# Exploring a nanobody's interface with ferredoxin

The target is ferredoxin: MKIIHSVEKCIGCGLCASICPDFWEMEDNDNKAHLKGQKSETEEEKEIIEESCAKEAAESCPVQAIEIL

The starting nanobody, numbered sequentially along its chain, is: QVQLVEYGGGSVQAGGYLRLSCVASGSIFGYIYMGWYRQAPGKERELVASILSSGRIFYADSVKGRFTISRDNAKNTVYLQMNSLKPEDTAVYYCAAVAEEDPGTLYWGQGTQVTVSS

Predicted structure:
């Protein structure tokens, strides 16, 4: 399964990084959340084996910037 | 334009309590997200608690069981009840919100100081 994170939609609330620090981190340069180690301005993807905390992060995002496919 | 104003900050002894409130204005359809953040000197701003219009609530692990977030939609106000305060809770506390009609913008208050003495 795959995480899709829309950096364009992200408003920098930090909720996903607080819920799921295993996958998300806040980046100082743009004050947005990114999948760890990624720096895209538009969209980021990560292959995962288990949803783990990513399901809660996706459901909690106020702007629905996170999908799990 | 959305505006947020925090109230209720101050100085208390460890073990004490404070209640913060944040009054939001300027949204036509209300707020899909309201949250409390804090920033201690020399540290990055961190999310403390948040509440969605759906009622979904988040707490940071450092405050679970001690802090309670709630909102009064009729007054467009979010509250943070802070019990069993510790010196490490000392920070400037900021309110933030997202309006339903402007979901691309996170609005911020000016902040209120909370100081907890040992």
């Amino acid at each position: 399964m795959k995480i899709i994170h829309s950096v364009e939609k992200c408003i920098g609330c930090g909720l996903c990084a607080s819920i799921c620090p295993d996958f998300w981190e806040m980046e100082d340069n743009d004050n947005k959340a990114h999948l760890k180690g990624q720096k895209s301005e538009t969209e980021e993807e990560k292959e995962i084996i288990e949803e783990s905390c990513a399901k809660e992060a996706a459901e909690s995002c106020p702007v629905q910037a996170i999908e799990i496919l | 334009q959305v505006q947020l104003v925090e109230y209720g900050g101050g100085s208390v002894q460890a073990g004490g309590y404070l209640r913060l409130s944040c009054v939001a204005s300027g949204s036509i359809f209300g707020y899909i997200y309201m949250g409390w953040y804090r920033q201690a000197p020399g540290k990055e701003r961190e999310l403390v608690a948040s509440i969605l219009s759906s009622g979904r609530i988040f707490y940071a692990d450092s405050v679970k069981g001690r802090f309670t977030i709630s909102r009064d939609n009729a007054k467009n106000t979010v509250y943070l009840q802070m019990n069993s305060l510790k010196p490490e809770d000392t920070a400037v506390y900021y309110c933030a919100a997202v309006a339903e009609e402007d979901p691309g913008t996170l609005y911020w208050g000016q902040g209120t100081q909370v100081t907890v003495s040992s």

Every structure and outcome here comes from comparing computed predictions, not from measurement.

## Arg56Asn + Leu106Gln

What do these two changes to the binder mean for binding? Greatly reduced binding is predicted, so the starting design remains the baseline. Binder Arg56, in CDR2, forms a salt bridge with target Glu59, while binder Leu106, in CDR3, rests against target Ile11 and Cys13. The variant cannot be placed reliably, and either the lost charge or the lost hydrophobic surface could be responsible.

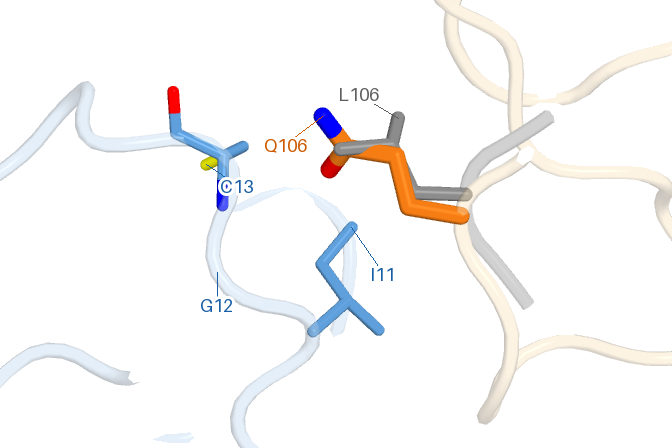
Leu106Gln is shown with the old side chain in gray, the new one in orange, and target Ile11, Gly12 and Cys13 in blue. These views use one predicted model apiece and draw its polar contacts as dashes; the text goes by what most predictions agree on, which may be fewer bonds.

## Leu52Tyr

Is Leu52Tyr affinity-enhancing, affinity-reducing or neutral? Strongly affinity-reducing, by prediction. The CDR2 leucine lies against target Ser60 and Pro62. Tyrosine may be too bulky here, though no dependable pose emerges to confirm that.

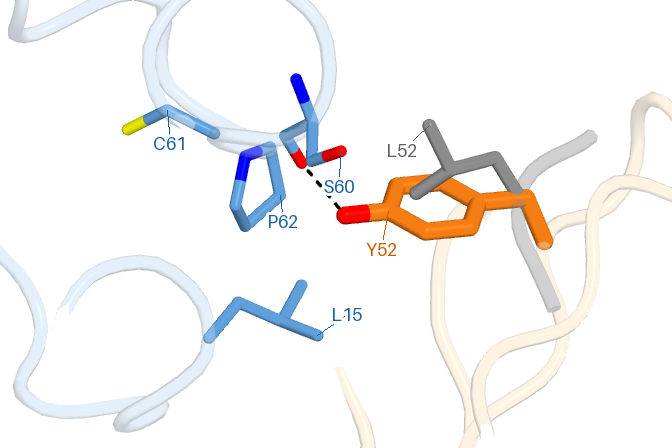
Leu52Tyr appears with target Leu15, Ser60, Cys61 and Pro62.

## Ile32Trp + Phe58Gln

Would you call this pair a gain or a loss? A predicted loss. Binder Ile32 only grazes target Pro62, whereas binder Phe58 covers target Leu15, Ser18 and Ile19. Polar glutamine probably suits that largely hydrophobic helical patch less well, but the new pose is uncertain and the tryptophan may share the blame.

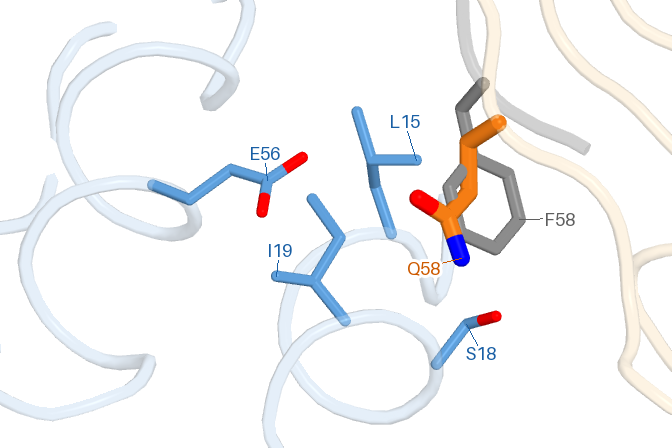
Phe58Gln appears with target Leu15, Ser18, Ile19 and Glu56.

## Tyr33Phe + Val98Phe

Does this step reduce affinity? No, it raises predicted affinity greatly, and both changes enter the baseline. In CDR1, Phe33 keeps the tyrosine's contacts with target Cys13 and Pro62 and adds target Leu15. In CDR3, Val98 scarcely reaches target Ile11, but Phe98 settles against both it and target Val63. Binder Ile32 also closes on target Pro62. Shedding a hydroxyl and adding a ring both plausibly suit this nonpolar surface, though their effects cannot be separated here.

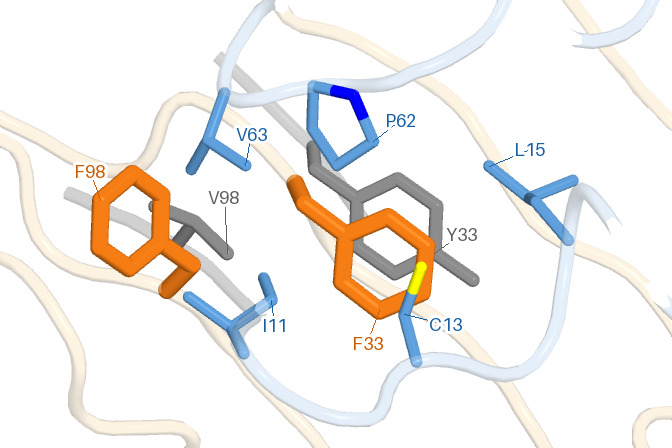
Tyr33Phe + Val98Phe appears with target Ile11, Cys13, Leu15, Pro62 and Val63.

## Phe29Ser + Thr105Met

How does this variant stack up against the baseline? Roughly level in predicted binding, so it is not kept. Binder position 29 has no lasting contact with the target before or after. Binder Thr105 brushes target Ile11, and the methionine finds no stable partner.

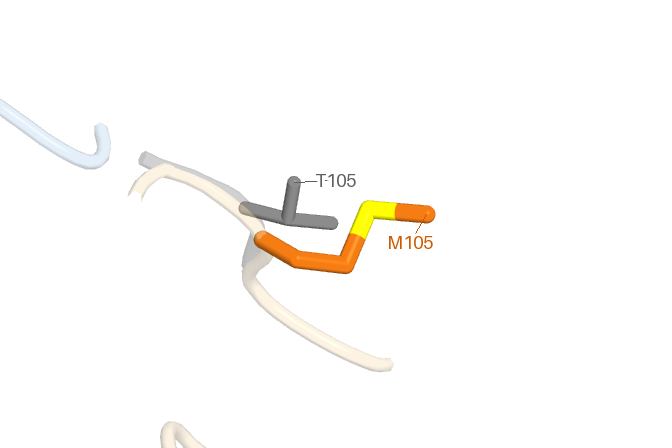
Thr105Met is shown with no target residue near enough to draw.

## Pro103Glu + Thr105Met

How would you sum up the effect of this pair? Binding is predicted to be enhanced, and both changes are kept. Binder Met105 now lies against target Ile11, Asn31 and Lys32. Binder Leu106 gains a backbone-to-backbone hydrogen bond with target Ile11, while binder Ile32 eases away from target Pro62.

Neither proline nor glutamate at binder position 103 holds a target contact. Since the same methionine finds no partner in the previous step, removing the proline may let CDR3 bring it into place.

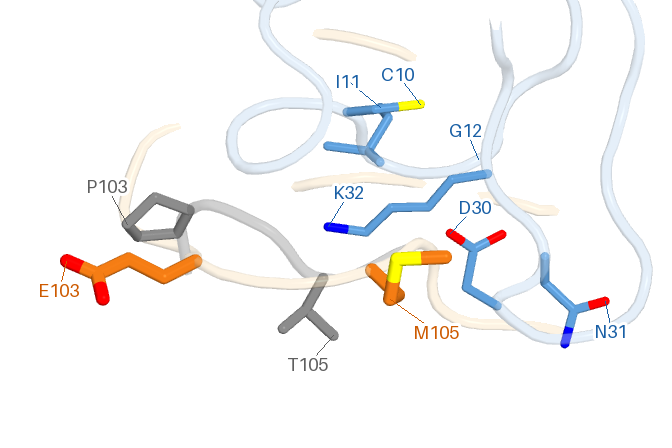
Pro103Glu + Thr105Met appears with target residues including Ile11, Asn31 and Lys32.

## Leu52Arg + Leu106Ala

Which category fits here: enhancing, reducing or neutral? Sharply affinity-reducing, as modelled. Binder Arg52 stays against target Pro62 and hydrogen-bonds to the backbone of target Ser60. Binder Ala106, however, gives up the leucine's backbone bond and its packing along target Ile11, Gly12 and Cys13. The pose shifts and binder Arg56 loses its salt bridge, losses that seem to outweigh the new contacts.

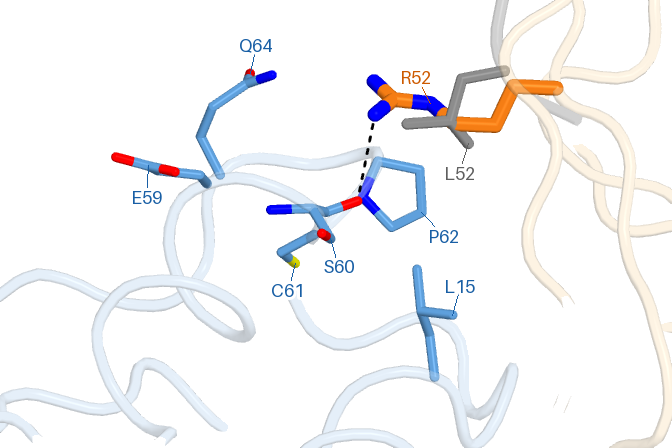
Leu52Arg appears with target residues including Glu59, Ser60 and Pro62.

## Leu106Arg

Is Leu106Arg a gain or a loss, in your view? The prediction is a heavy loss. Arginine hydrogen-bonds to the backbones of target Ile11 and Asn31, but abandons the leucine's snug fit along target residues 11 to 13. The binder shifts, losing its Arg56 salt bridge and its ring contacts with target Pro62 and Val63. Polar bonds appear to be a poor substitute for hydrophobic fit on this loop.

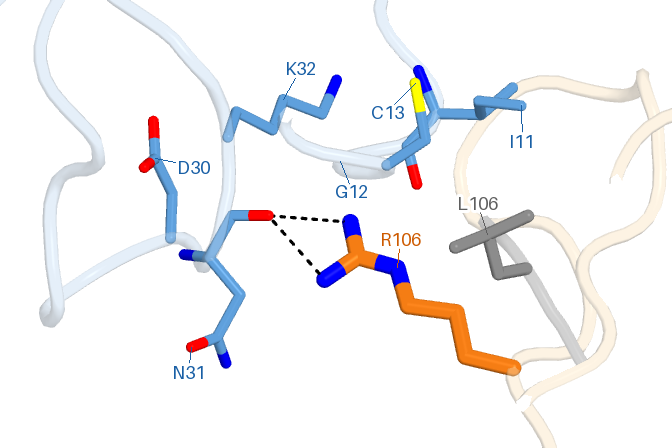
Leu106Arg appears with target residues including Ile11, Gly12, Cys13 and Asn31.

## Ile32Phe + Phe98Leu

Do these changes lower affinity? Yes, computed affinity falls steeply. Binder Phe32 loses the isoleucine's faint contacts, and binder Leu98 keeps target Ile11 but trades target Val63 for Pro62. Binder Met105 also leaves target Ile11, and binder Arg56 loses its hydrogen bond to target Ser60. Either change could drive this scattered disruption.

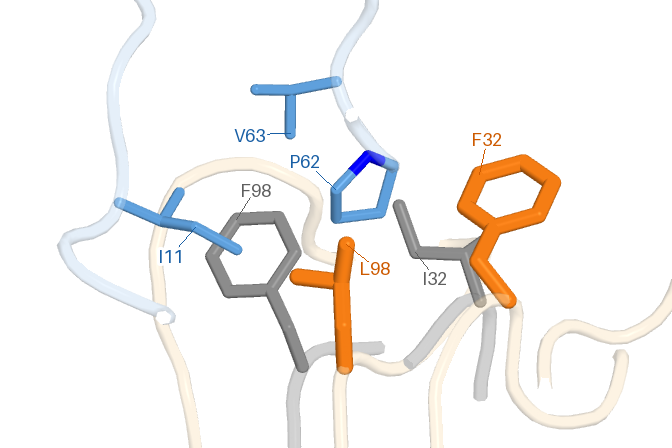
Ile32Phe + Phe98Leu appears with target Ile11, Pro62 and Val63.

## Phe58Gln + Met105Trp

Where does this pair stand against the baseline? Far behind it in predicted binding. Binder Gln58 still meets target Leu15 and Ile19 but misses Ser18. Binder Trp105 holds none of the methionine's contacts, and the neighbouring Leu106 loses its backbone bond. Both sites appear to suffer.

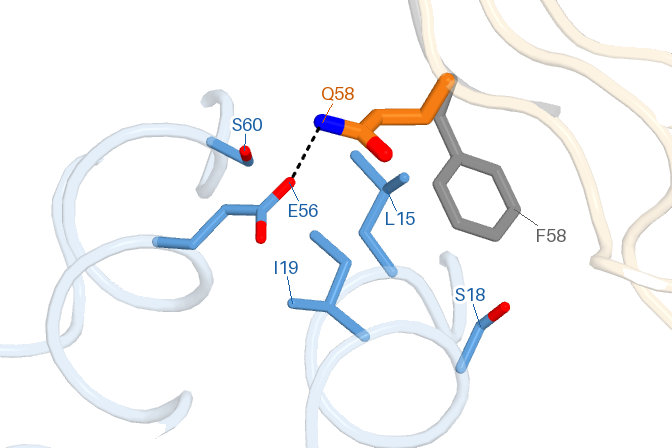
Phe58Gln appears with target residues including Leu15, Ser18 and Ile19.

## Phe98Ala

What is the consequence of Phe98Ala? Reduced binding is expected. Alanine hardly reaches target Ile11 and loses target Val63, while binder Met105 comes away from target Ile11, Asn31 and Lys32. This single change suggests that the ring both makes contacts itself and supports those of another CDR3 residue.

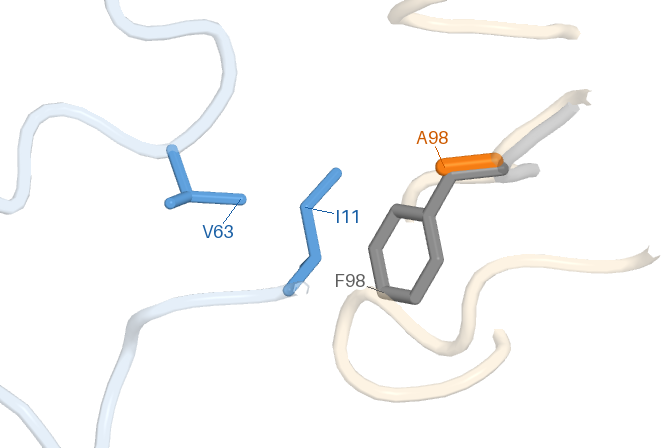
Phe98Ala appears with target Ile11 and Val63.

## Ala99Pro

How would you classify Ala99Pro? It is predicted to be affinity-enhancing, and it joins the baseline. Neither residue makes a lasting target contact, so contacts do not explain the result. Proline restricts the backbone and might steady CDR3 in a useful shape.

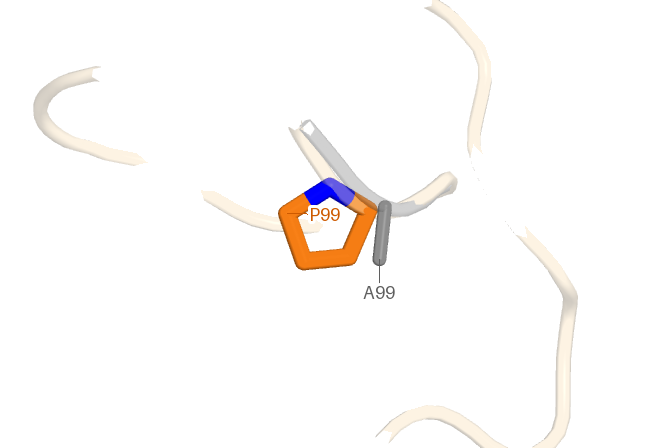
Ala99Pro is shown with no target residue near enough to draw.

## Phe58Ile

Do we gain or lose with Phe58Ile? We lose, according to the prediction. Isoleucine retains target Leu15 and Ile19 but not Ser18. Hydrophobicity alone seems insufficient, perhaps because spanning this helix takes the breadth of a ring.

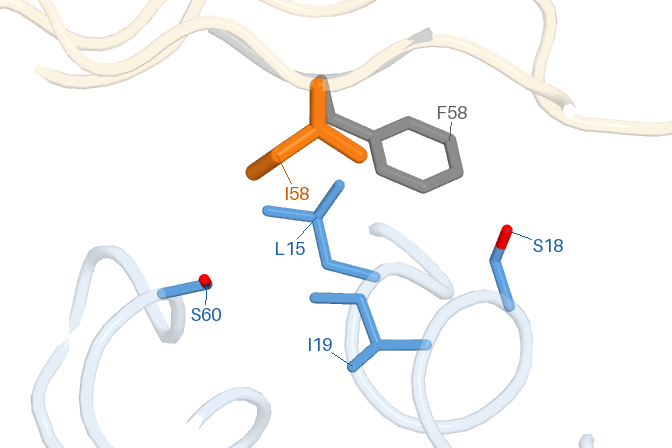
Phe58Ile appears with target Leu15, Ser18, Ile19 and Ser60.

## Ser50Trp + Arg56Leu

Does this combination weaken binding? Yes, modelled binding is much weaker. Binder Trp50 presses on target Leu15, which the serine only skims, but binder Phe58 loses its own contact there. Binder Leu56 still touches target Ser60, yet cannot reproduce arginine's hydrogen bond to it or the salt bridge with target Glu59. Crowding and lost polar pairing are both plausible causes.

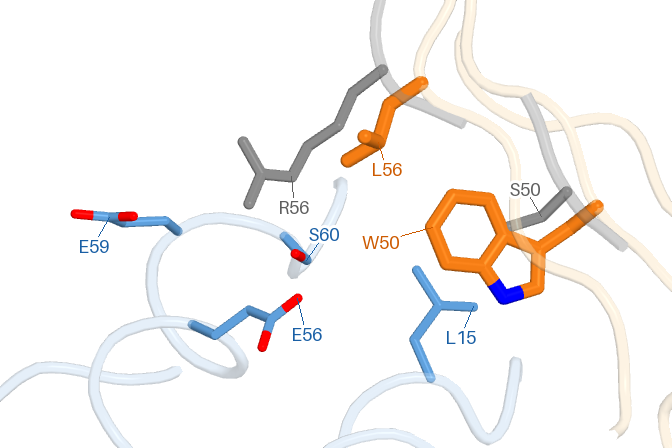
Ser50Trp + Arg56Leu appears with target Leu15, Glu56, Glu59 and Ser60.

## Phe58Leu + Met105Ala

Is this variant ahead of the baseline, behind it or level? Far behind, as computed. Binder Leu58 misses target Ser18, just as isoleucine and glutamine do. Binder Ala105 keeps only a glancing touch on target Ile11 and none on Asn31 or Lys32. Both smaller side chains probably leave useful surface uncovered.

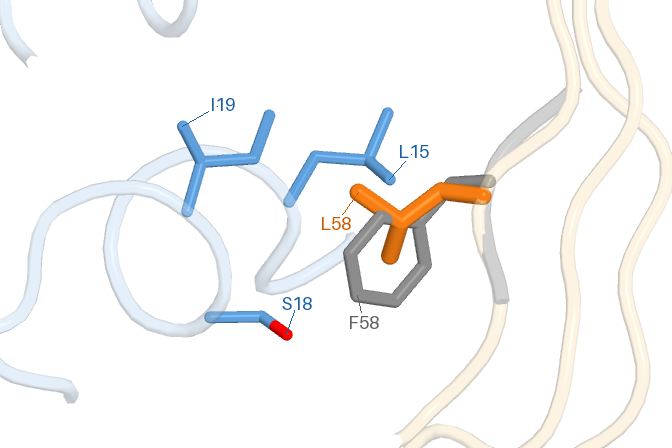
Phe58Leu appears with target Leu15, Ser18 and Ile19.

## Ser50Tyr + Leu106Ile

What happens to binding in this step? It is predicted to be greatly reduced. With no trustworthy pose, any explanation is tentative. Tyrosine may crowd the space by target Leu15, or isoleucine, which branches nearer the backbone than leucine, may fit target residues 11 to 13 poorly.

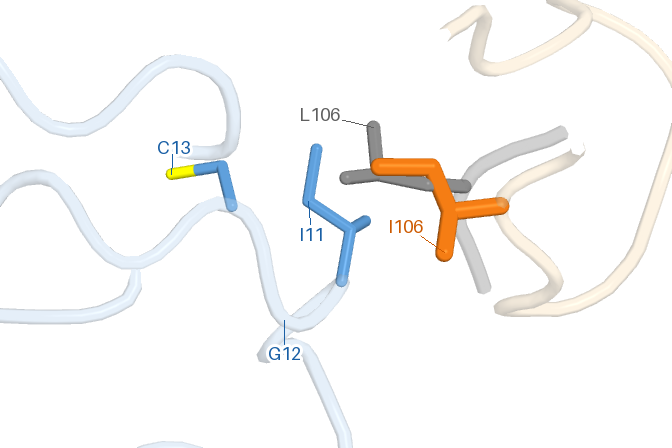
Leu106Ile appears with target Ile11, Gly12 and Cys13.

## Met105Tyr

Does Met105Tyr count as enhancing, reducing or neutral? It is affinity-reducing in the prediction. Tyrosine keeps target Asn31 and Lys32 and adds a hydrogen bond to the backbone of target Asp30. However, it loses target Ile11, and binder Leu106 slips off target Gly12. Flexible methionine seems better able to reach both stretches of the target at once.

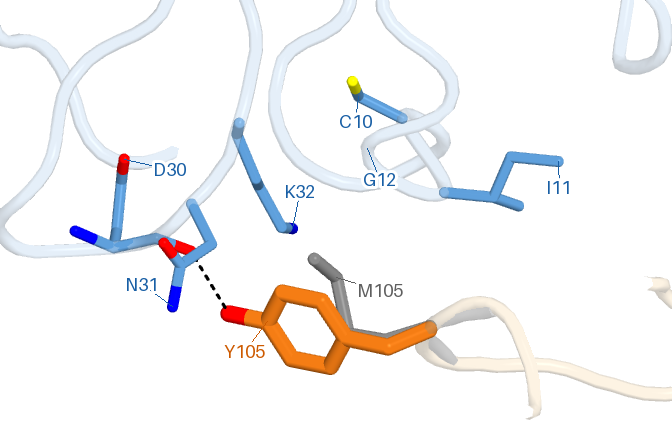
Met105Tyr appears with target residues including Ile11, Asp30, Asn31 and Lys32.

## Leu52Tyr + Phe58Tyr

Would you expect a gain or a loss from two tyrosines? A large loss is predicted. Both keep their predecessors' contacts and add hydrogen bonds, binder Tyr52 to the backbone of target Ser60 and binder Tyr58 to target Ser18. Yet binder Phe33 loses target Leu15, and binder Arg56 swaps its salt bridge with target Glu59 for a bond to that residue's backbone. Leu52Tyr fares very poorly alone, so it may account for the result without any harm from Phe58Tyr.

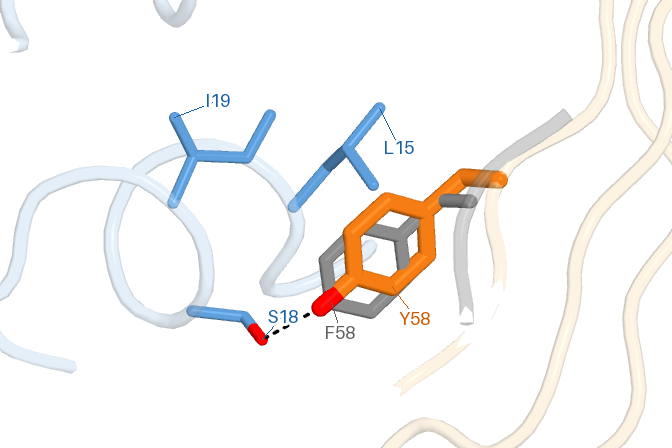
Phe58Tyr appears with target Leu15, Ser18 and Ile19.

## What does ferredoxin want from a binder?

The best design carries Tyr33Phe + Val98Phe + Ala99Pro + Pro103Glu + Thr105Met. Its interface is modelled with confidence, and its predicted binding is far better than that of the start.

Its sequence is: QVQLVEYGGGSVQAGGYLRLSCVASGSIFGYIFMGWYRQAPGKERELVASILSSGRIFYADSVKGRFTISRDNAKNTVYLQMNSLKPEDTAVYYCAAFPEEDEGMLYWGQGTQVTVSS

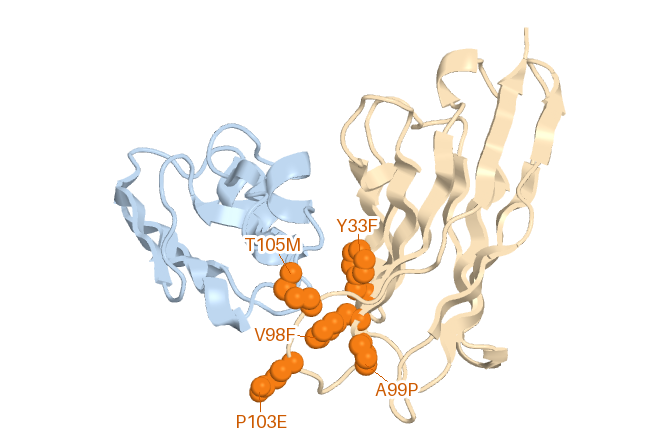
The whole final complex shows the target in pale blue and the binder in pale orange, with side chains that differ from the start as orange spheres.

The predictions favor close hydrophobic cover of the target's loops around Ile11, Cys13 and Pro62. On the binder, that means phenylalanine at 33 and 98, leucine at 52 and 106, and flexible methionine at 105. Binder Glu103 and Pro99 may help indirectly by shaping CDR3.

On the target's helices, they favor a broad ring at binder position 58 and an arginine at 56 paired with target Glu59, although that arginine is never changed alone. The binder's framework also takes part, with Tyr37 hydrogen-bonding to the backbone of target Cys13 and Leu47 resting on target Leu15.

They disfavor shrinking binder positions 58 or 98, replacing Leu106, or putting rings at 52 or 105. Bulky residues at 32 and 50 are also suspect, though tried only in pairs. Across these steps, an extra hydrogen bond does not improve predicted binding when it comes at the cost of existing packing or the salt bridge.